# Substitutions in a minibinder against UbiK

UbiK is an accessory factor for ubiquinone biosynthesis in Gammaproteobacteria. The site on it was a largely helical, nonpolar surface, interrupted by a loop and bordered by charged residues.

Target sequence: MTDIPNAASDIIQRIMQTAKAAVPDTLSTDLRENVRAAIQEVISDLDVVTREELDTQKEVLQRTRAKVDEMEKVISELEKKLGM

Starting binder, 93 residues: SVEFWKELYEELKDADFDDLAGLKAIVRRRLGGLKDIVAQIIYKLAMKILDAAEKQGASKEDKEAVHEIILAFIKNQIEELAEEEEEDDDDDN

Modelled complex:
Amino acid sequence: MTDIPNAASDIIQRIMQTAKAAVPDTLSTDLRENVRAAIQEVISDLDVVTREELDTQKEVLQRTRAKVDEMEKVISELEKKLGM
Amino acid sequence: SVEFWKELYEELKDADFDDLAGLKAIVRRRLGGLKDIVAQIIYKLAMKILDAAEKQGASKEDKEAVHEIILAFIKNQIEELAEEEEEDDDDDN
């Protein structure tokens, strides 16, 4: 909830300040615009990806545990049927 | 670890800033596939910025500036990690 969004926001802010300081006005207009657009795009994607990544990781973990439990049940059932 | 970022910084600094494909190769090799969120952010930023410069046929001066921007991201991470290590350990002062 608050921990990861706050940490991501702090990281994004730090990186934005670094980029702002590092991007000189002497860059060609097209490249400076592309650099600024790249920064904005990564920030936008990261906000969405971070939230979706956390939800997806929780779902993947839950599904993986369910799959392992399912496989264990199938293996146990097969062992019984094969007279093991 | 701070050593990882320092090694990346030195490798990029020693690389030819005019060779954008070379810079992209270094970034991809060192940062590509890492799960760390800061590494992912810097990877995507660096790759997008280098791609933009490559596609535009950026001047030598623009390539040098882009190189410095990428180095700045990495140096900032080195400084951040150095501060965190000091906070985790007791100050010597």
């Amino acid at each position: 909830m608050t921990d990861i969004p706050n940490a991501a926001s702090d990281i994004i802010q730090r990186i934005m300040q670094t980029a702002k300081a590092a991007v000189p006005d002497t860059l060609s207009t097209d490249l400076r615009e592309n650099v600024r657009a790249a920064i904005q795009e990564v920030i936008s994607d990261l906000d969405v990806v971070t939230r979706e990544e956390l939800d997806t990781q929780k779902e993947v973990l839950q599904r993986t545990r369910a799959k392992v439990d399912e496989m264990e049940k199938v293996i146990s059932e097969l062992e019984k049927k094969l007279g093991m | 670890s701070v050593e990882f970022w320092k090694e990346l910084y030195e490798e990029l600094k020693d690389a030819d800033f005019d060779d954008l494909a070379g810079l992209k190769a270094i970034v991809r090799r060192r940062l590509g596939g890492l799960k760390d969120i800061v590494a992912q952010i810097i990877y995507k930023l660096a790759m997008k910025i280098l791609d933009a410069a490559e596609k535009q046929g950026a001047s030598k001066e623009d390539k040098e500036a882009v190189h410095e921007i990428i180095l700045a991201f990495i140096k900032n991470q080195i400084e951040e990690l150095a501060e965190e290590e000091e906070e985790d350990d007791d100050d010597d002062n």

The binder's third helix lay against UbiK Ile11, Ile15 and the stretch from Asp30 to Leu46. Its fourth ran from UbiK Arg14 to the loop containing Pro24, Leu27 and Ser28. All structures and outcomes here were computed, and none was checked by experiment. Each mutant was compared with the working design, the best one up to that point. Substituted positions always belong to the binder.

## Tyrosine in place of Val66, arginine in place of Gln77, histidine in place of Glu80

Val66 grazed UbiK Leu31, while Gln77 hydrogen-bonded to UbiK Arg14 and Glu80 formed a salt bridge with it. The mutant underperformed in silico and had no reliable pose. Crowding by tyrosine or repulsion between arginines could have contributed.

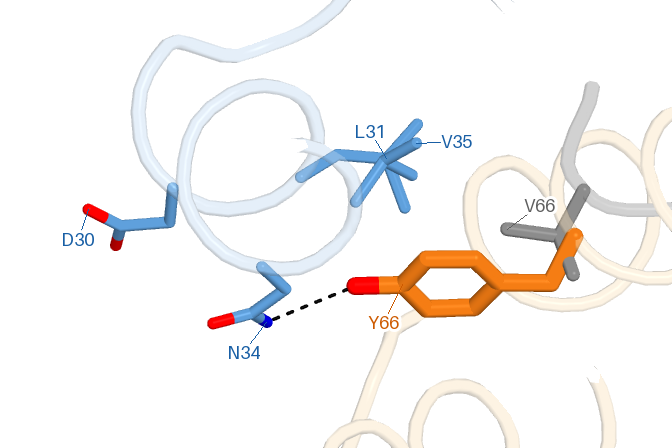
Tyrosine (new, orange) in place of Val66 (old, gray), near UbiK Leu31 and Asn34 (target, blue). These views use one predicted model apiece and draw its polar contacts as dashes; the description keeps to bonds found in a majority of the models.

## Valine in place of Ile37, glutamine in place of Asn76

Ile37 rested on UbiK Leu46, and Asn76 hydrogen-bonded to UbiK Arg14 and Thr18. In silico, the mutant roughly matched the working design. Valine only brushed UbiK Ile11 and Leu46, and glutamine leaned on Arg14 without either hydrogen bond, suggesting those bonds were dispensable here.

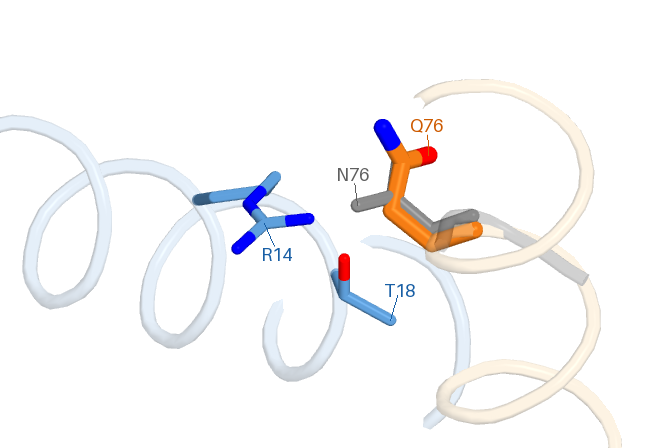
Glutamine in place of Asn76, beside UbiK Arg14 and Thr18.

## Lysine in place of Tyr9

Tyr9, in the first helix, had no lasting contact with the target. Computed performance was essentially unchanged. Lysine also stayed clear of UbiK, which probably explained the indifference.

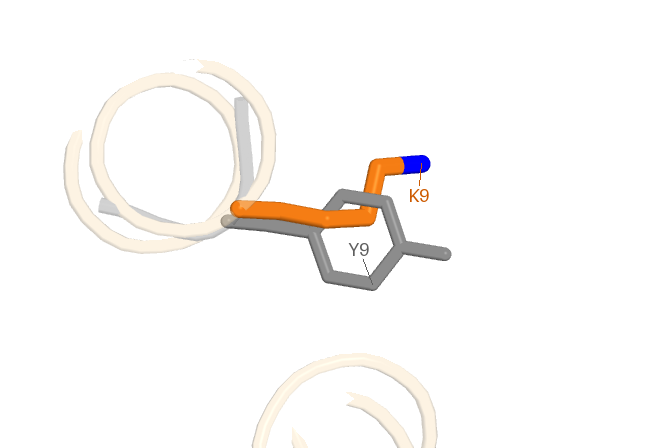
Lysine in place of Tyr9, with no target residue close enough to draw.

## Lysine in place of Val66

Val66 sat just within reach of UbiK Leu31. This single substitution underperformed in silico, and the binder could not be placed confidently. Together with the tyrosine mutant, it suggested that this spot suited a compact, nonpolar side chain.

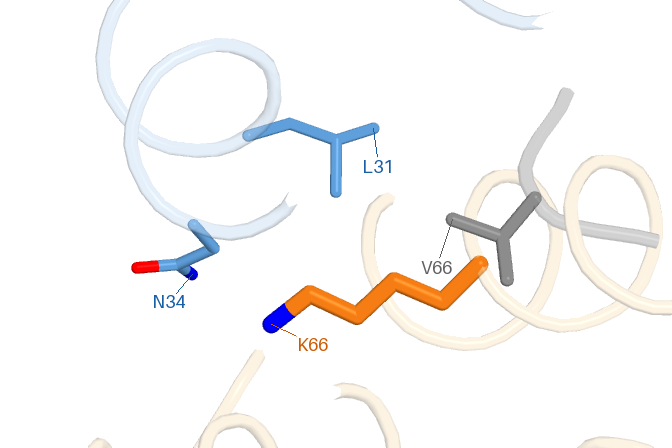
Lysine in place of Val66, near UbiK Leu31 and Asn34.

## Threonine in place of Asp62, glutamine in place of Glu80

Asp62 lay against UbiK Leu27 and Leu31 and hydrogen-bonded to Ser28, including its backbone. Glu80 paired with UbiK Arg14. The mutant underperformed in silico, with no dependable pose. Both substitutions removed a negative charge from a polar contact, so either could have been responsible.

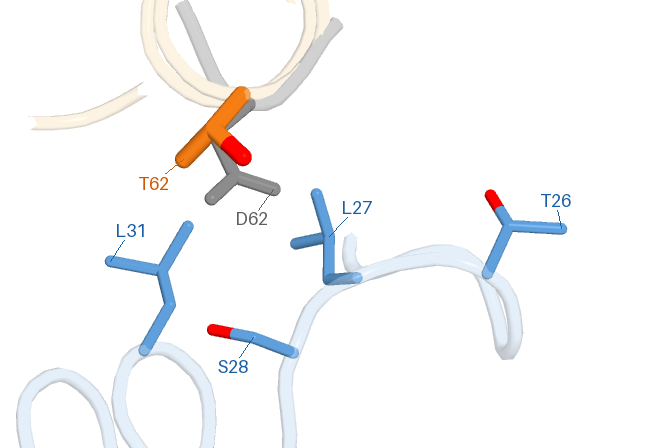
Threonine in place of Asp62, by UbiK Leu27, Ser28 and Leu31.

## Proline in place of Ile49, serine in place of Asp62, leucine in place of Ile69

Ile49 touched UbiK Val35, Asp62 held the target's Ser28, and Ile69 met its Ala22 and Val23. In silico the combination underperformed, leaving the pose uncertain. Proline within a helix breaks backbone hydrogen bonding and was a plausible cause, though not an isolated one.

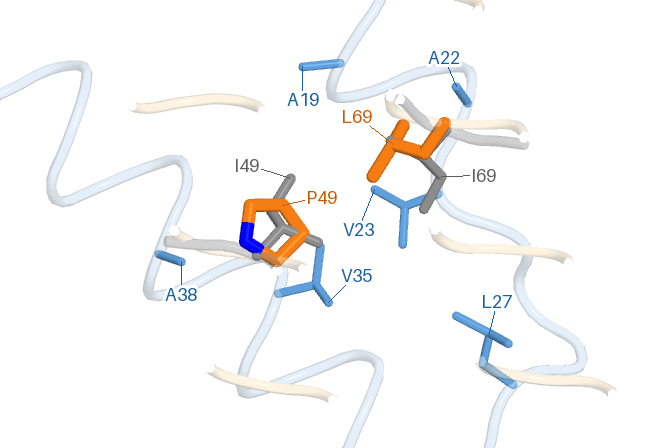
Leucine in place of Ile69 and proline in place of Ile49, near UbiK Ala22, Val23 and Val35.

## Proline in place of Val38

Val38 sat against UbiK Ile11. The mutant performed about as well in silico as the working design. Proline kept that contact, and was perhaps tolerated because it lay near the start of the third helix, where its ring would disturb less.

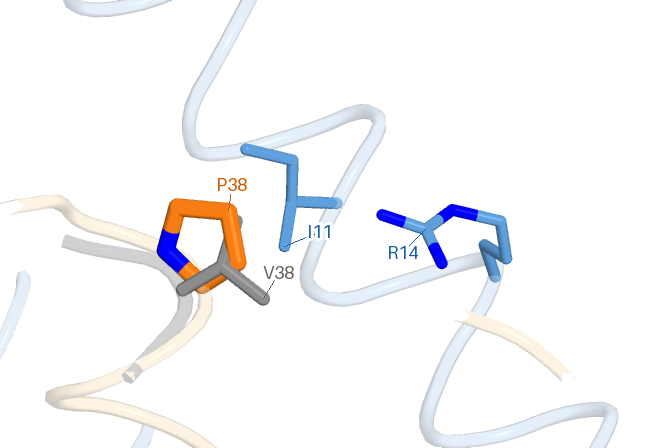
Proline in place of Val38, beside UbiK Ile11 and Arg14.

## Leucine in place of Ile37, tryptophan in place of Glu80

Ile37 contacted UbiK Leu46, and Glu80 made the salt bridge to UbiK Arg14. The computed result hardly moved. Leucine retained Leu46, and tryptophan lay against Arg14, so this salt bridge appeared replaceable.

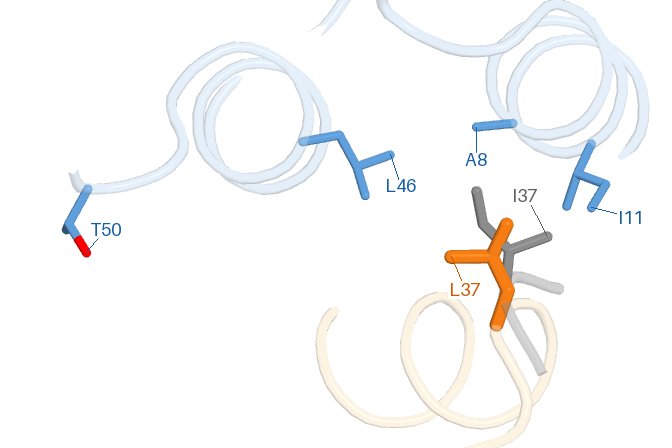
Leucine in place of Ile37, near UbiK Ile11 and Leu46.

## Valine in place of Phe4, leucine in place of Lys48, isoleucine in place of Ala65

Phe4 lay away from the interface. Lys48 touched UbiK Ala38 and Val42 and formed a salt bridge with Glu41, while Ala65 faced UbiK Pro24 and Leu27. This mutant outperformed the working design in silico and replaced it.

Val4 made no steady contact, Leu48 rested on UbiK Ala38 and Glu41, and Ile65 kept alanine's partners. Nearby, binder Lys44 gained a salt bridge to UbiK Asp45. Fuller nonpolar packing may have helped, but no substitution could be credited alone.

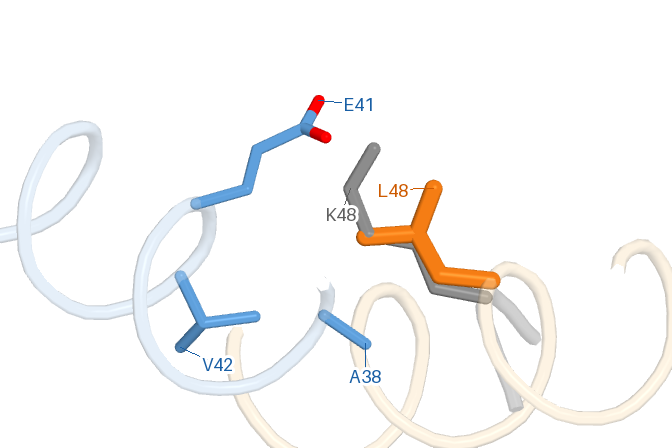
Leucine in place of Lys48, against UbiK Ala38, Glu41 and Val42.

## Leucine in place of Ile37, methionines in place of Leu45 and Ile49

Ile37 met UbiK Leu46, Leu45 nestled among UbiK Ala38, Ile39 and Val42, and Ile49 covered UbiK Val35. The mutant underperformed badly in silico and yielded no trustworthy pose. Since Leu37 had been tolerated earlier, suspicion fell on the longer, more flexible methionines.

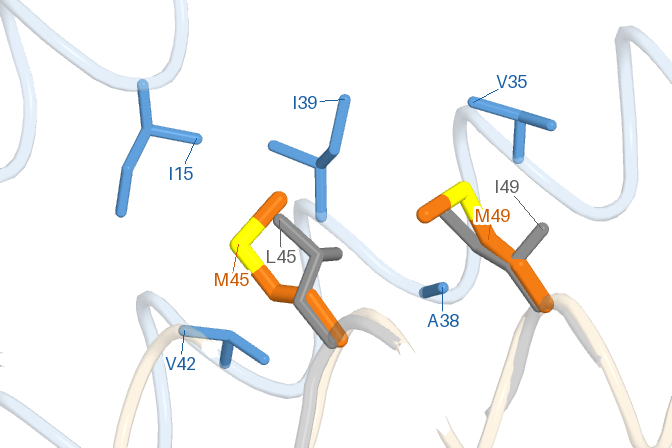
Methionines in place of Leu45 and Ile49, laid onto the earlier pose near UbiK Val35, Ile39 and Val42.

## Alanine in place of Ile41, valine in place of Phe73

Ile41 touched UbiK Ile11, Ile15, Val42 and Leu46, and Phe73 spanned UbiK Ile15, Thr18 and Ala19. The pair outperformed in silico and was carried forward.

Ala41 now met UbiK Ile12, Val73 kept Ile15 and Ala19, and binder Ile42 also reached Ile15. Smaller side chains may have let the helices settle against the target, even though binder Asn76 and Gln77 lost their hydrogen bonds to UbiK Arg14.

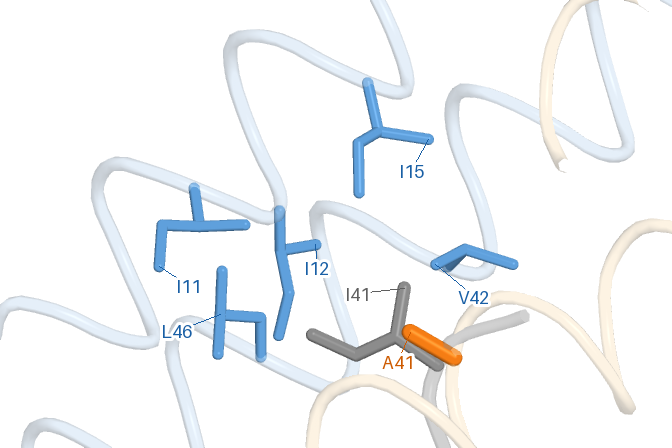
Alanine in place of Ile41, near UbiK Ile11, Ile12 and Ile15.

## Threonine in place of Asn76

By now Asn76 contacted only UbiK Thr18, with which it shared a hydrogen bond. Threonine outperformed it in silico and joined the working design. It preserved the bond and added packing against UbiK Ile15. Its hydroxyl and methyl groups probably suited this boundary between polar and nonpolar surface.

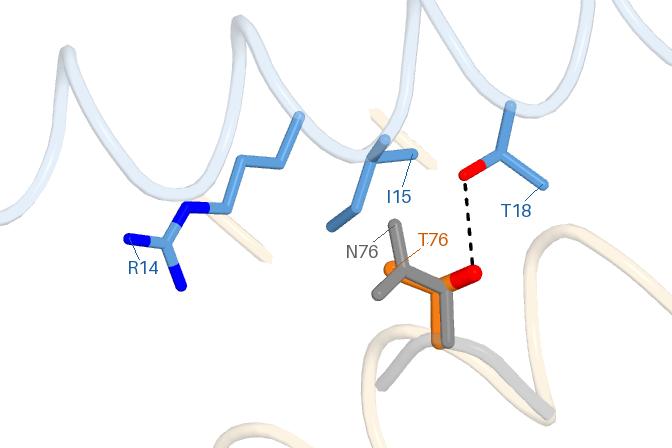
Threonine in place of Asn76, beside UbiK Arg14, Ile15 and Thr18.

## Tyrosine in place of Lys44, leucine in place of Val73

Lys44 lay on UbiK Val42 and formed salt bridges with Glu41 and Asp45, while Val73 touched UbiK Ile15 and Ala19. The mutant underperformed in silico.

Tyrosine hydrogen-bonded to UbiK Glu41 and reached Met71 and Val74, but the salt bridges were gone. Leucine lost UbiK Ile15. Either loss might have outweighed the new contacts.

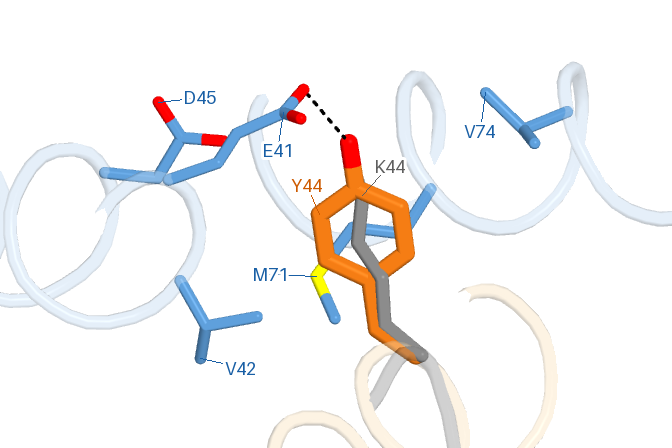
Tyrosine in place of Lys44, with the old binder laid onto the new pose, near UbiK Glu41, Asp45, Met71 and Val74.

## Phenylalanine in place of Leu48, leucine in place of Ile65, isoleucine in place of Thr76

Leu48 contacted UbiK Ala38 and Glu41, Ile65 covered UbiK Pro24 and Leu27, and Thr76 touched UbiK Ile15 and hydrogen-bonded to Thr18. In silico, the mutant underperformed by a wide margin.

Leu65 kept the same partners, but Phe48 lost UbiK Glu41, as did binder Lys44. Ile76 lost UbiK Ile15 and, lacking a hydroxyl, the hydrogen bond. Positions 48 and 76 therefore seemed the likelier causes.

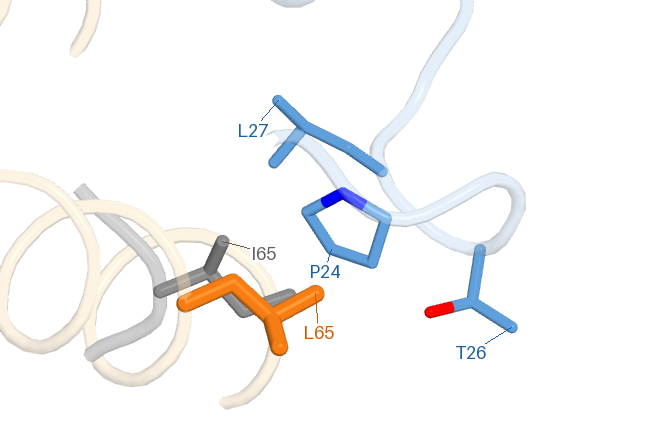
Leucine in place of Ile65, by UbiK Pro24 and Leu27.

## Arginine in place of Asp62

Asp62 still lay on UbiK Leu27 and Leu31, hydrogen-bonded to Ser28. Arginine alone underperformed sharply in silico. It formed a salt bridge with UbiK Asp30 but abandoned the original contacts. With the threonine and serine mutants, this suggested that the loop favored aspartate's short reach and hydrogen-bond-accepting carboxylate.

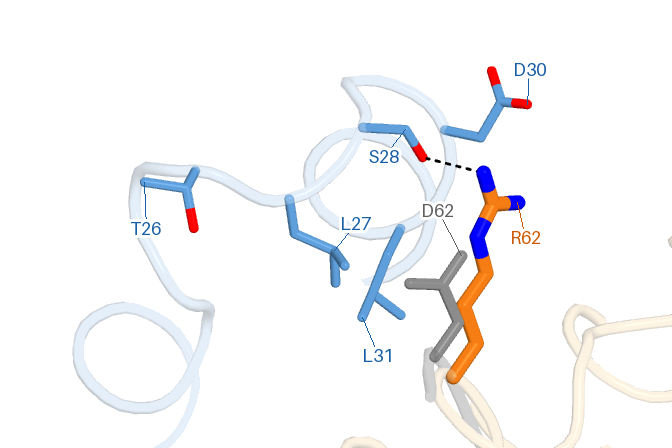
Arginine in place of Asp62, near UbiK Leu27, Ser28, Asp30 and Leu31.

## Glycine in place of Ala52, alanine in place of Glu80

Ala52 touched UbiK Asn34, and Glu80 met UbiK Ile11 while pairing with Arg14. The mutant outperformed in silico and became the working design.

Gly52 only skimmed UbiK Leu31 and Asn34, but the backbone of binder Ile49 gained a hydrogen bond to Asn34. Ala80 kept UbiK Ile11, and binder Glu83 took over the Arg14 salt bridge. Trimming either side chain may have allowed a closer fit.

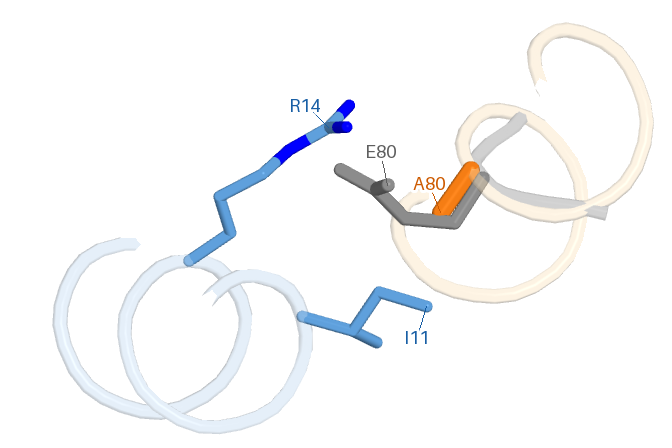
Alanine in place of Glu80, beside UbiK Ile11 and Arg14.

## Valine in place of Ile42, leucine in place of Gln56

Ile42 rested on UbiK Ile15, and Gln56 on UbiK Asp30 and Leu31. The mutant came out about level in silico and was not kept. Those contacts survived and leucine added UbiK Asn34, apparently too small a change to matter.

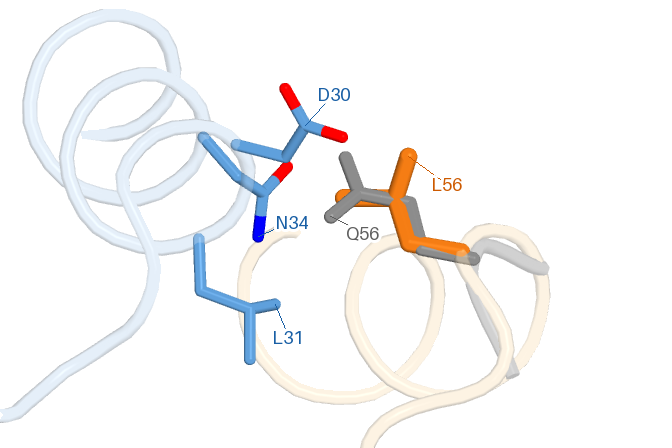
Leucine in place of Gln56, near UbiK Asp30, Leu31 and Asn34.

## The final design

The best design carried Val4, Ala41, Leu48, Gly52, Ile65, Val73, Thr76 and Ala80. It far outperformed the starting binder in silico, with a confidently predicted interface.

Final sequence: SVEVWKELYEELKDADFDDLAGLKAIVRRRLGGLKDIVAQAIYKLAMLILDGAEKQGASKEDKEIVHEIILAVIKTQIEALAEEEEEDDDDDN

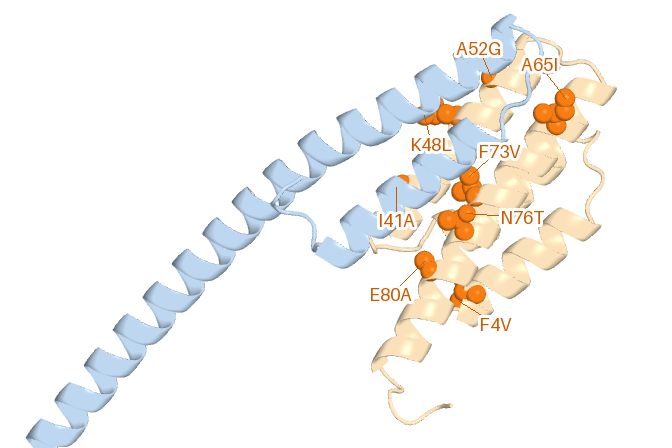
The final complex, with UbiK pale blue, the binder pale orange and side chains that differ from the start as orange spheres.

## What UbiK wants from a binder

The predictions favored modestly sized aliphatic side chains along both contacting helices. In the third, Ile37, Val38, Ala41 and Ile42 covered the patch around UbiK Ile11, Ile12 and Ile15, while Leu45, Leu48 and Ile49 covered the target from Val35 to Val42. In the fourth, Ile65, Ile69 and Val73 tracked the target from Leu27 back to Ile15. Small residues at 41, 52, 73 and 80 were favored, although only tested in combination.

Polar groups were favored at particular spots: Asp62 for UbiK Ser28, Thr76 for UbiK Thr18, Lys44 for UbiK Asp45, and Glu83 for UbiK Arg14. The evidence was most direct for positions 62 and 76.

The clearest things to avoid were arginine at 62 and lysine at 66. Less certainly, the predictions disfavored proline at 49, methionines at 45 and 49, aromatics at 44 and 48, and losing the hydroxyl at 76.